# A helical minibinder against D-dopachrome decarboxylase

The target was D-dopachrome decarboxylase, a relative of macrophage migration inhibitory factor. The site combined a hydrophobic N-terminal segment, the end of a helix with its following loop, and a neighbouring patch bearing aspartate and histidine side chains.

Target sequence: AIFVLLPAMPFLELDTNLPANRVPAGLEKRLCAAGASILGKPADRINVTVRPGLAMALNGSTEPCAQLSVFSIGVVGTAEDNRSHSAHFFEFLTKELALDEDRILIRFFPVEPWQIGKKGTVVTFL

Starting binder, 80 residues: SKFSEELIEEVMEVNKEEYEFLREWSKEDFERYMFVMSKNNIPKELGFNDKDLDELAEILYELFQEYVKEMRKKEGLENQ

Predicted complex (target, then binder):
Amino acid sequence: AIFVLLPAMPFLELDTNLPANRVPAGLEKRLCAAGASILGKPADRINVTVRPGLAMALNGSTEPCAQLSVFSIGVVGTAEDNRSHSAHFFEFLTKELALDEDRILIRFFPVEPWQIGKKGTVVTFL
Amino acid sequence: SKFSEELIEEVMEVNKEEYEFLREWSKEDFERYMFVMSKNNIPKELGFNDKDLDELAEILYELFQEYVKEMRKKEGLENQ
């Protein structure tokens, strides 16, 4: 086979000090879809957590802000790829949360299959 | 074309398994998905640059739209 399919299992964690009623309903599902398009992974393999109402300071300010953490096997391993991902995630987040770009940060975490537990084992053996 | 029939068939099989999710996506979202997926899963030894992968994504979009038409026709016949 020419096409070498890497395991999917991205985790997207969105932390924000916005109160829960200021986070659009259904954001977790829309972030699954956005993450699928941006990371090239099937949407039903994207794991999203949205955590509102947090005590946060971004660049020393407690004004409304958000932080996205992106964990992925492959896909987030180079600066060039992450630059593209960042641009698309920023477009999504600024629109969804009504936050300026300077109130959002994104962290990318390349992960290995052995770092993800599933079905009582690790992704390496599945 | 520069893309073998085998490669296109392999990617299309994956896309068909994801039909329910992909059939509703815009052309832009579909092609971005295809570009990133291809870049990450096609061996770099084949020498495809980003421009090649953009071209591949367009080809896959057109083929997938043909598949969507076929599936909708099949669904219409089954509902009769």

All structures and outcomes here were computed, and none was checked by experiment. Each round edited the parent, meaning the best design up to that point, and edits were carried forward only where stated.

## The second helix and the loop before it

Round 1 tried N40I, which was predicted to bind far more weakly. The binder's Asn40, in its second helix, had rested against target Val75 and hydrogen-bonded to its backbone. An isoleucine side chain cannot make that bond, a plausible cause, although the variant could not be placed reliably on the target.

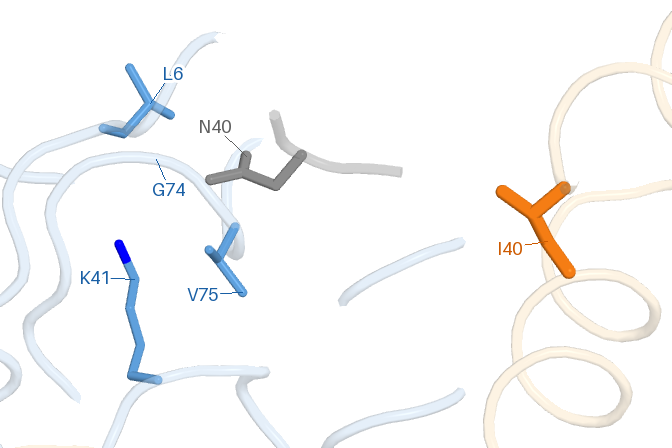
N40I overlaid on the parent's pose near target Leu6 and Val75, with the old side chain gray, the new one orange and target residues blue. Only one of the repeated predictions is pictured each time, with dashes for its possible hydrogen bonds; only those that persist from model to model count as bonds in the text.

Much weaker binding was also predicted for E18I+D29S+R32Y+M37V in round 2. In the parent, Glu18 had touched target Pro42, Asp29 and Arg32 had hydrogen-bonded to target Ser37, and Met37 had lain against target Phe3 and Gly40. With no dependable model of the new complex, the loss could not be assigned to one edit.

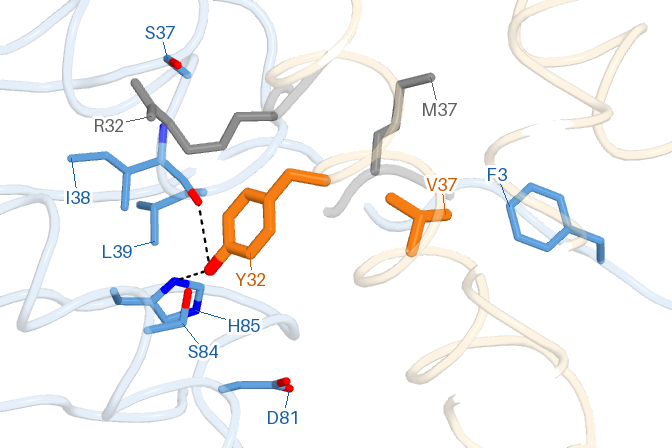
R32Y and M37V with target Phe3, Ser37, Ile38 and His85.

Y33N, in round 3, weakened predicted binding. The binder's Tyr33 had spanned target Ala36, Ser37, Gly40 and Lys41, where the helix runs into a loop. Asparagine probably covered too little of this surface, though its placement was uncertain.

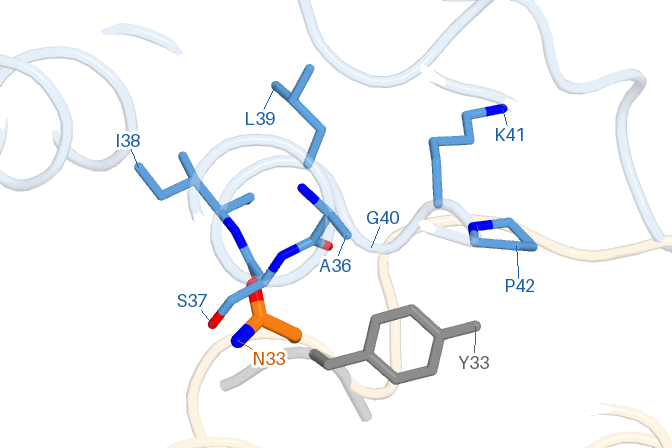
Y33N overlaid on the parent's pose beside target Ala36, Ser37, Gly40 and Lys41.

Round 4 brought L7V+Y33S, and the variant was predicted to bind far more weakly. Serine removed the same ring, while valine shortened a first-helix side chain that had met target Ile2 and Phe3. Lost packing at either place may have contributed, but no convincing binding mode emerged.

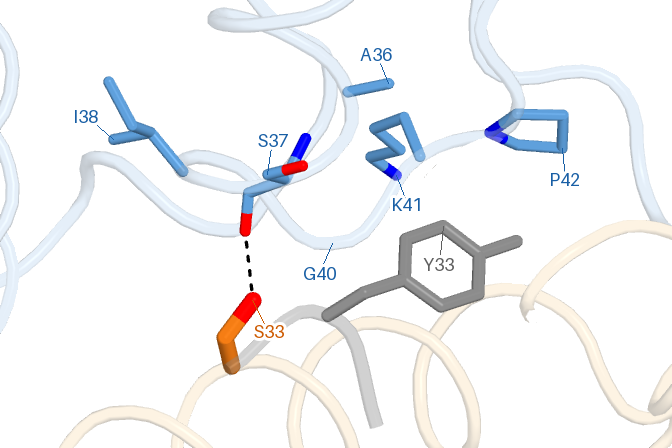
Y33S beside target Ala36, Ser37, Gly40 and Lys41.

With W25L in round 5, predicted affinity fell steeply. Trp25, in the loop between the binder's first and second helices, had covered target Ala36 and Ser37. Such small residues present a shallow surface that probably suits a flat ring better than a branched chain. The variant's position on the target remained unresolved.

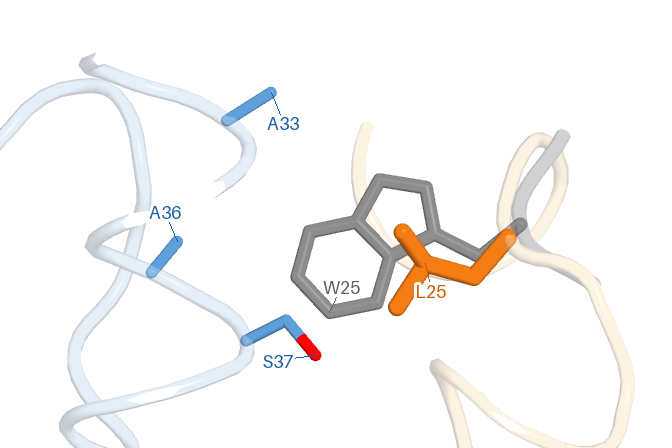
W25L overlaid on the parent's pose near target Ala33, Ala36 and Ser37.

## The two flanks of the site

N40H, the edit of round 6, was predicted to bind more tightly and gave the new parent. The binder's His40 kept the contact with target Val75 but exchanged the backbone hydrogen bond for one to target Asp81. Histidine can pack with its ring while donating to a carboxylate, which may explain its advantage over both asparagine and isoleucine.

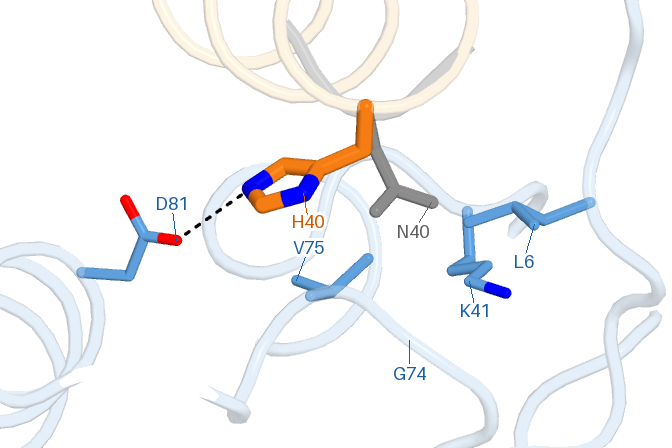
N40H among target Leu6, Val75 and Asp81.

Round 7 combined M12L+F21Y+W25F+M37Y; predicted binding tightened, and all were carried forward. The binder's Tyr21 lay against target Ala43 and Asp44, whereas the parent's Phe21 had met target Ala36, Pro42 and Ala43. Its smaller Phe25 kept only target Ser37, its Tyr37 took over methionine's contacts with target Phe3 and Leu5, and its Leu12 made no lasting contact. Some interactions with the target's N-terminal segment were lost and others gained, leaving no clear explanation for the improvement.

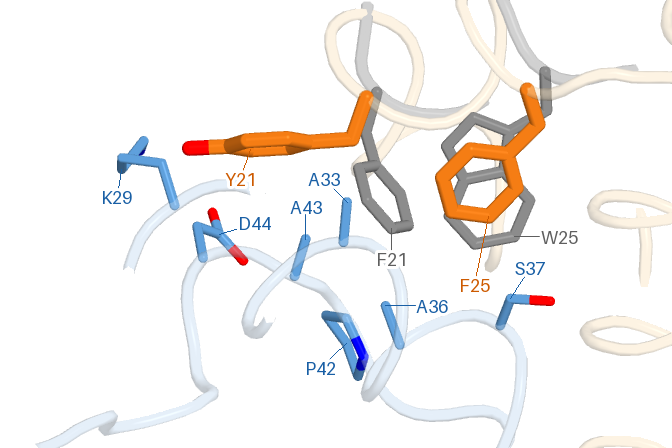
F21Y and W25F with target Ala36, Ser37, Ala43 and Asp44.

In round 8, L12M+F25W was predicted to bind more weakly. The binder's Trp25 regained target Ala36 and its Asn41 gained a backbone bond to target Val4, while its Pro43 left target Phe3. These contacts did not explain the decline. Binder position 12 had no steady partner on the target, so any effect there was presumably indirect.

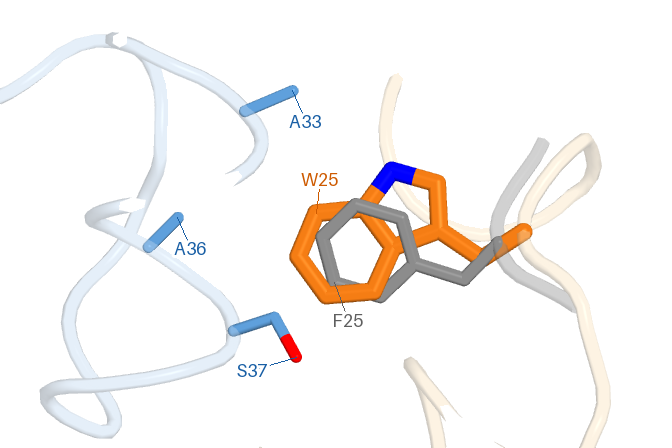
F25W beside target Ala33, Ala36 and Ser37.

E31K+H40Q followed in round 9, with far weaker predicted binding. The binder's Gln40 touched target Leu6 and Val75 but lacked histidine's bond to target Asp81. That supported a role for the bond, although the charge reversal at binder position 31 could have mattered even without direct contact.

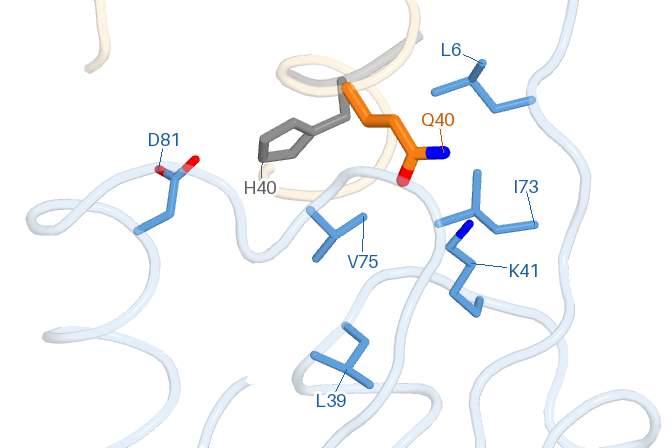
H40Q among target Leu6, Val75 and Asp81.

Round 10 introduced F25W+M34V+Y37M, which was predicted to bind more tightly and became the parent. The binder's Trp25 spread over target Ala33, Ala36 and Ser37, and its Met37 reached target Gly40 as well as Phe3 and Leu5. Binder Val34 had no regular target partner. Elsewhere, binder Glu10 and Asn41 gained bonds to the target's N-terminal backbone, and binder Val14 returned to target Phe3. Since F25W had also appeared in round 8, its value could not be judged apart from the accompanying edits.

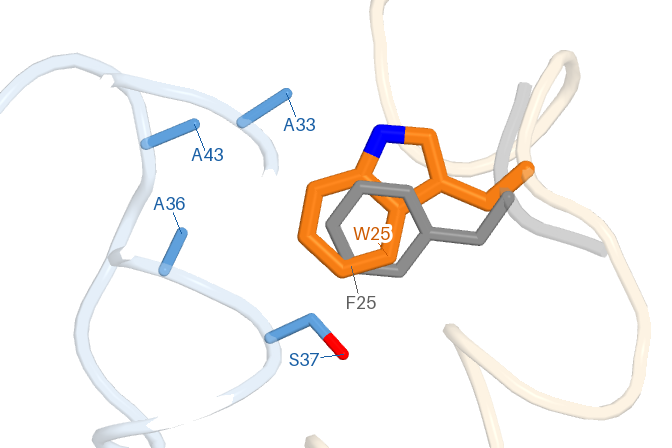
F25W with target Ala33, Ala36, Ser37 and Ala43.

## The centre of the interface

The V36N variant of round 11 was predicted to bind more weakly. The binder's Val36 had fitted against target Leu39 and Gly40; asparagine instead bonded to the backbone of target Ser37 and Ile38. Meanwhile, binder Arg32 and His40 lost their bonds to target Ser37 and Asp81, respectively. A polar group must shed water to enter an interface, and the new bonds apparently did not repay that cost and the disturbance nearby.

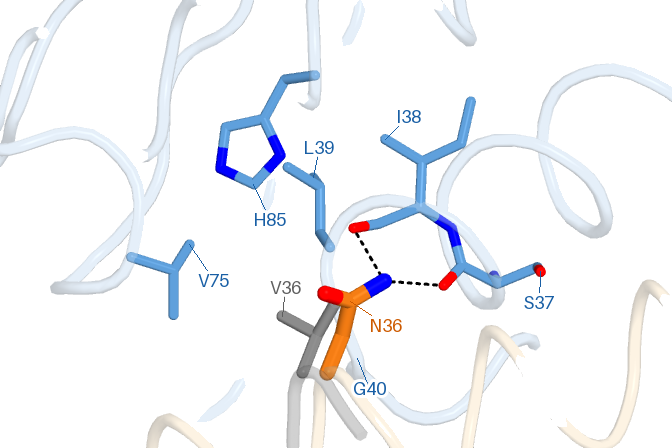
V36N beside target Ser37, Ile38, Leu39 and Gly40.

For E18D+D29E+R32K+M37Q, round 12 gave a prediction of much weaker binding. The binder's Lys32 retained arginine's charge but not its hydrogen bonds to target Ser37 and His88. Binder Gln37 kept target Phe3 while losing Leu5 and Gly40. Binder Asp18 formed a salt bridge with target Arg45 but approached the like-charged target Asp44, and binder Glu29 preserved the backbone bond to target Ser37. Seemingly conservative edits thus altered both bonding and packing.

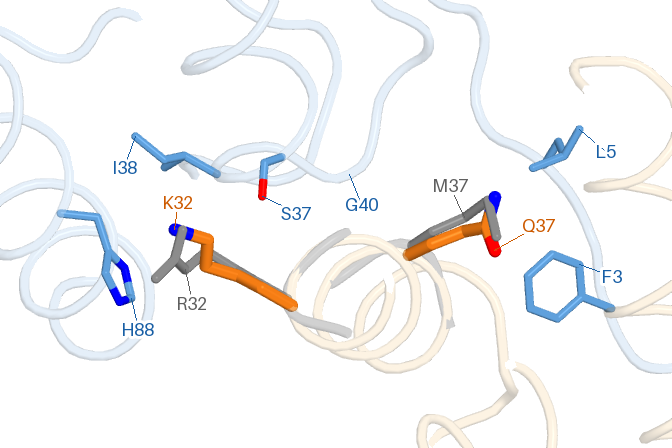
R32K and M37Q with target Phe3, Leu5, Ser37 and His88.

Round 13, Y21G+M37K+L46M, lowered predicted affinity. Glycine removed the binder's Tyr21, which in this parent had covered target Pro42 and Ala43 and bonded to the latter's backbone. Binder Lys37 bonded to the backbone of target Gly40 but lost target Leu5 and brought a charge to a hydrophobic patch. Binder residue 46 only grazed target Ile2, before and after, making the other edits likelier causes.

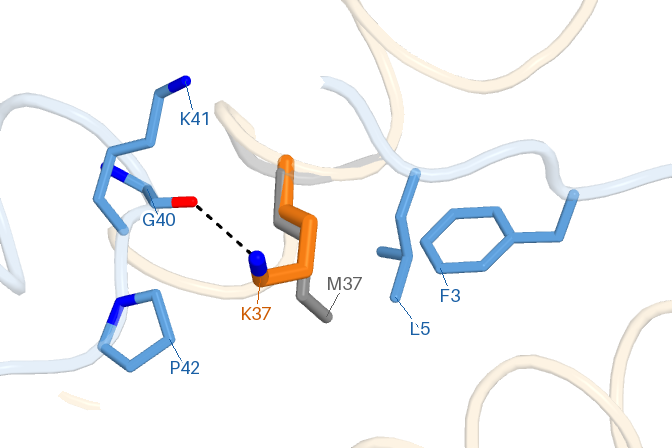
M37K near target Phe3, Leu5 and Gly40.

## The N-terminal segment and its neighbours

In round 14, V11I+E31K+M37F+H40Q was predicted to bind more weakly. The binder's Ile11 still met target Phe3, its Phe37 missed target Gly40, and its Gln40 bonded to the backbone of target Val75 instead of to Asp81. Binder Glu10 and Asn41 also lost bonds to the backbone of target Phe3 and Val4. The cost may therefore have been spread across the interface.

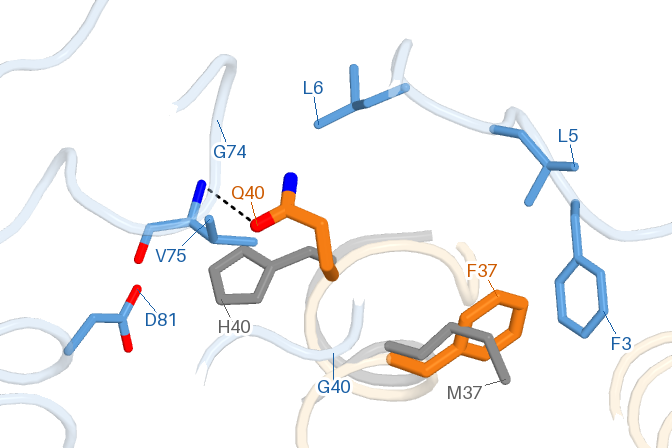
H40Q and M37F with target Phe3, Leu5, Val75 and Asp81.

Predicted binding was far weaker after V11R+Y21T+V36L in round 15. The edits put a charge where the binder had met target Phe3, removed the ring over target Pro42 and Ala43, and enlarged the side chain facing target Leu39 and Gly40. Any of these might have hurt, and the modelled complex was too uncertain to distinguish them.

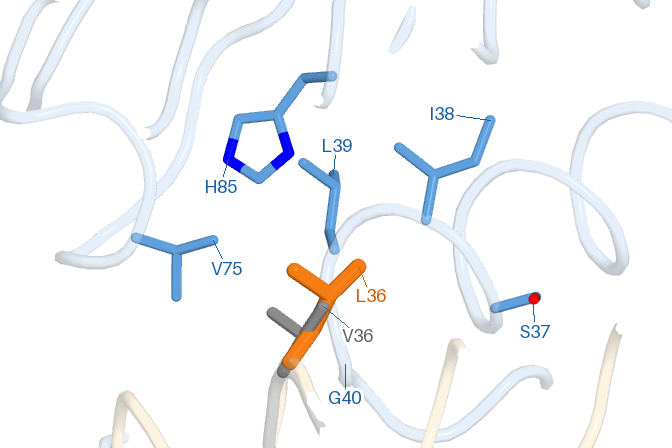
V36L overlaid on the parent's pose near target Leu39, Gly40 and Val75.

Round 16 tested E10D+Y21P, which was predicted to bind more weakly. The binder's shorter Asp10 kept the bonds to the backbone of target Ile2 and Phe3 but no longer packed against Ile2. Binder Pro21 lost the tyrosine's contacts and, lacking a backbone NH, may also have disturbed the first helix.

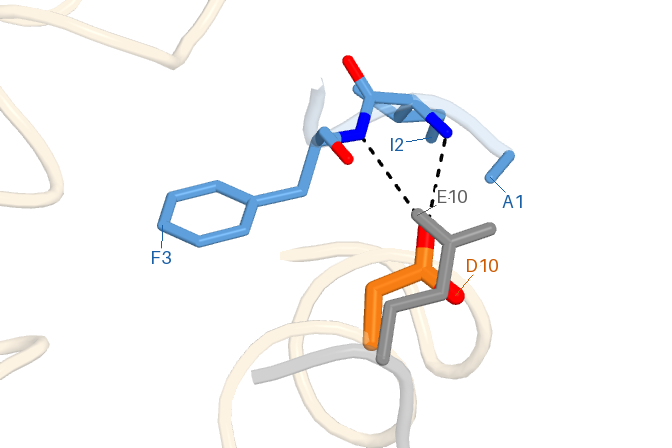
E10D beside target Ala1, Ile2 and Phe3.

## The end of the target helix

W25H+R32Y+P43W, in round 17, was predicted to bind much more weakly. It shrank the binder's ring over target Ala33, Ala36 and Ser37, removed the arginine bonded to target Ser37 and His88, and replaced a loop proline beside target Ile2 with a bulky residue. No trustworthy arrangement was obtained, so each remained only a possible cause.

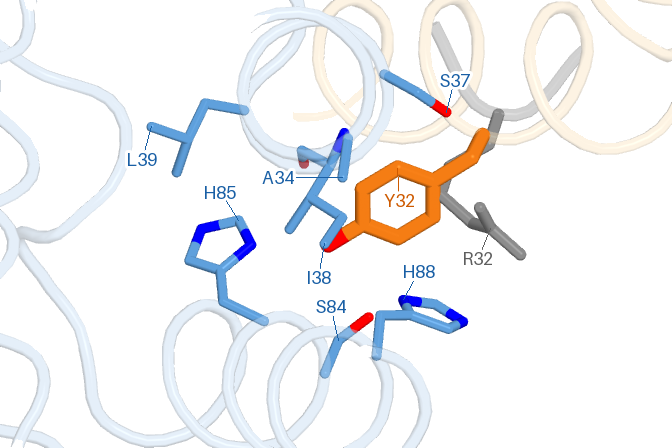
R32Y overlaid on the parent's pose near target Ser37, Ile38 and His88.

Round 18 tried V11I+Y33H, which was predicted to bind more tightly and was kept. Like tyrosine, the binder's His33 lay against target Gly40 and Lys41, but it added a hydrogen bond to the backbone of target Ala36 and a backbone-to-backbone bond with target Ser37. Binder Ile11 maintained the contact with target Phe3, and binder Val14 gained target Leu5. A ring that both packs and bonds could explain the contrast with asparagine and serine, although neither edit was tested alone.

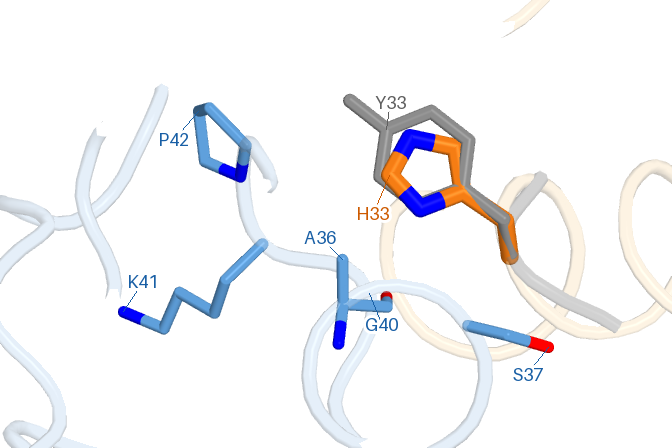
Y33H beside target Ala36, Ser37, Gly40 and Lys41.

## The whole interface

The round 18 design was the best of the series and was predicted to bind far more tightly than the start, from which it differed by V11I+M12L+F21Y+Y33H+M34V+N40H.

Final binder: SKFSEELIEEILEVNKEEYEYLREWSKEDFERHVFVMSKHNIPKELGFNDKDLDELAEILYELFQEYVKEMRKKEGLENQ

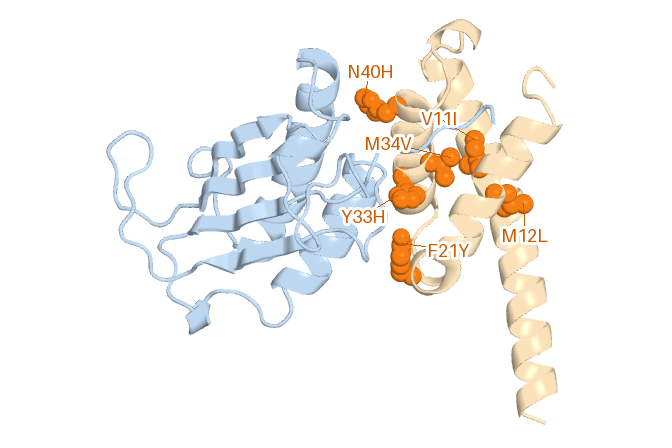
The final complex, with the target pale blue, the binder pale orange and side chains that differ from the start as orange spheres.

The predictions favored a hydrophobic surround for target Phe3, supplied by binder Leu7, Ile11, Val14, Met37 and Ile42, with binder Glu10 and Asn41 hydrogen-bonding to the adjacent backbone. Methionine and tyrosine at binder position 37 both appeared in improved designs, but that position was never varied alone.

Single edits gave the firmest guidance. They favored histidine at binder position 40, within reach of target Val75 and Asp81; a compact nonpolar valine at 36, against target Leu39 and Gly40; a broad aromatic side chain at 25, over target Ala36 and Ser37; and a ring at 33, at the end of the target helix. Combined edits pointed more tentatively to histidine as that ring, an aromatic residue at binder position 21 over target Pro42 and Ala43, and arginine at 32 between target Ser37 and His88.

The predictions argued against replacing the interface rings with small or aliphatic side chains, putting polar or charged groups into the hydrophobic centre, and giving up the hydrogen bond to target Asp81. They favored new hydrogen bonds chiefly where the surrounding packing was preserved.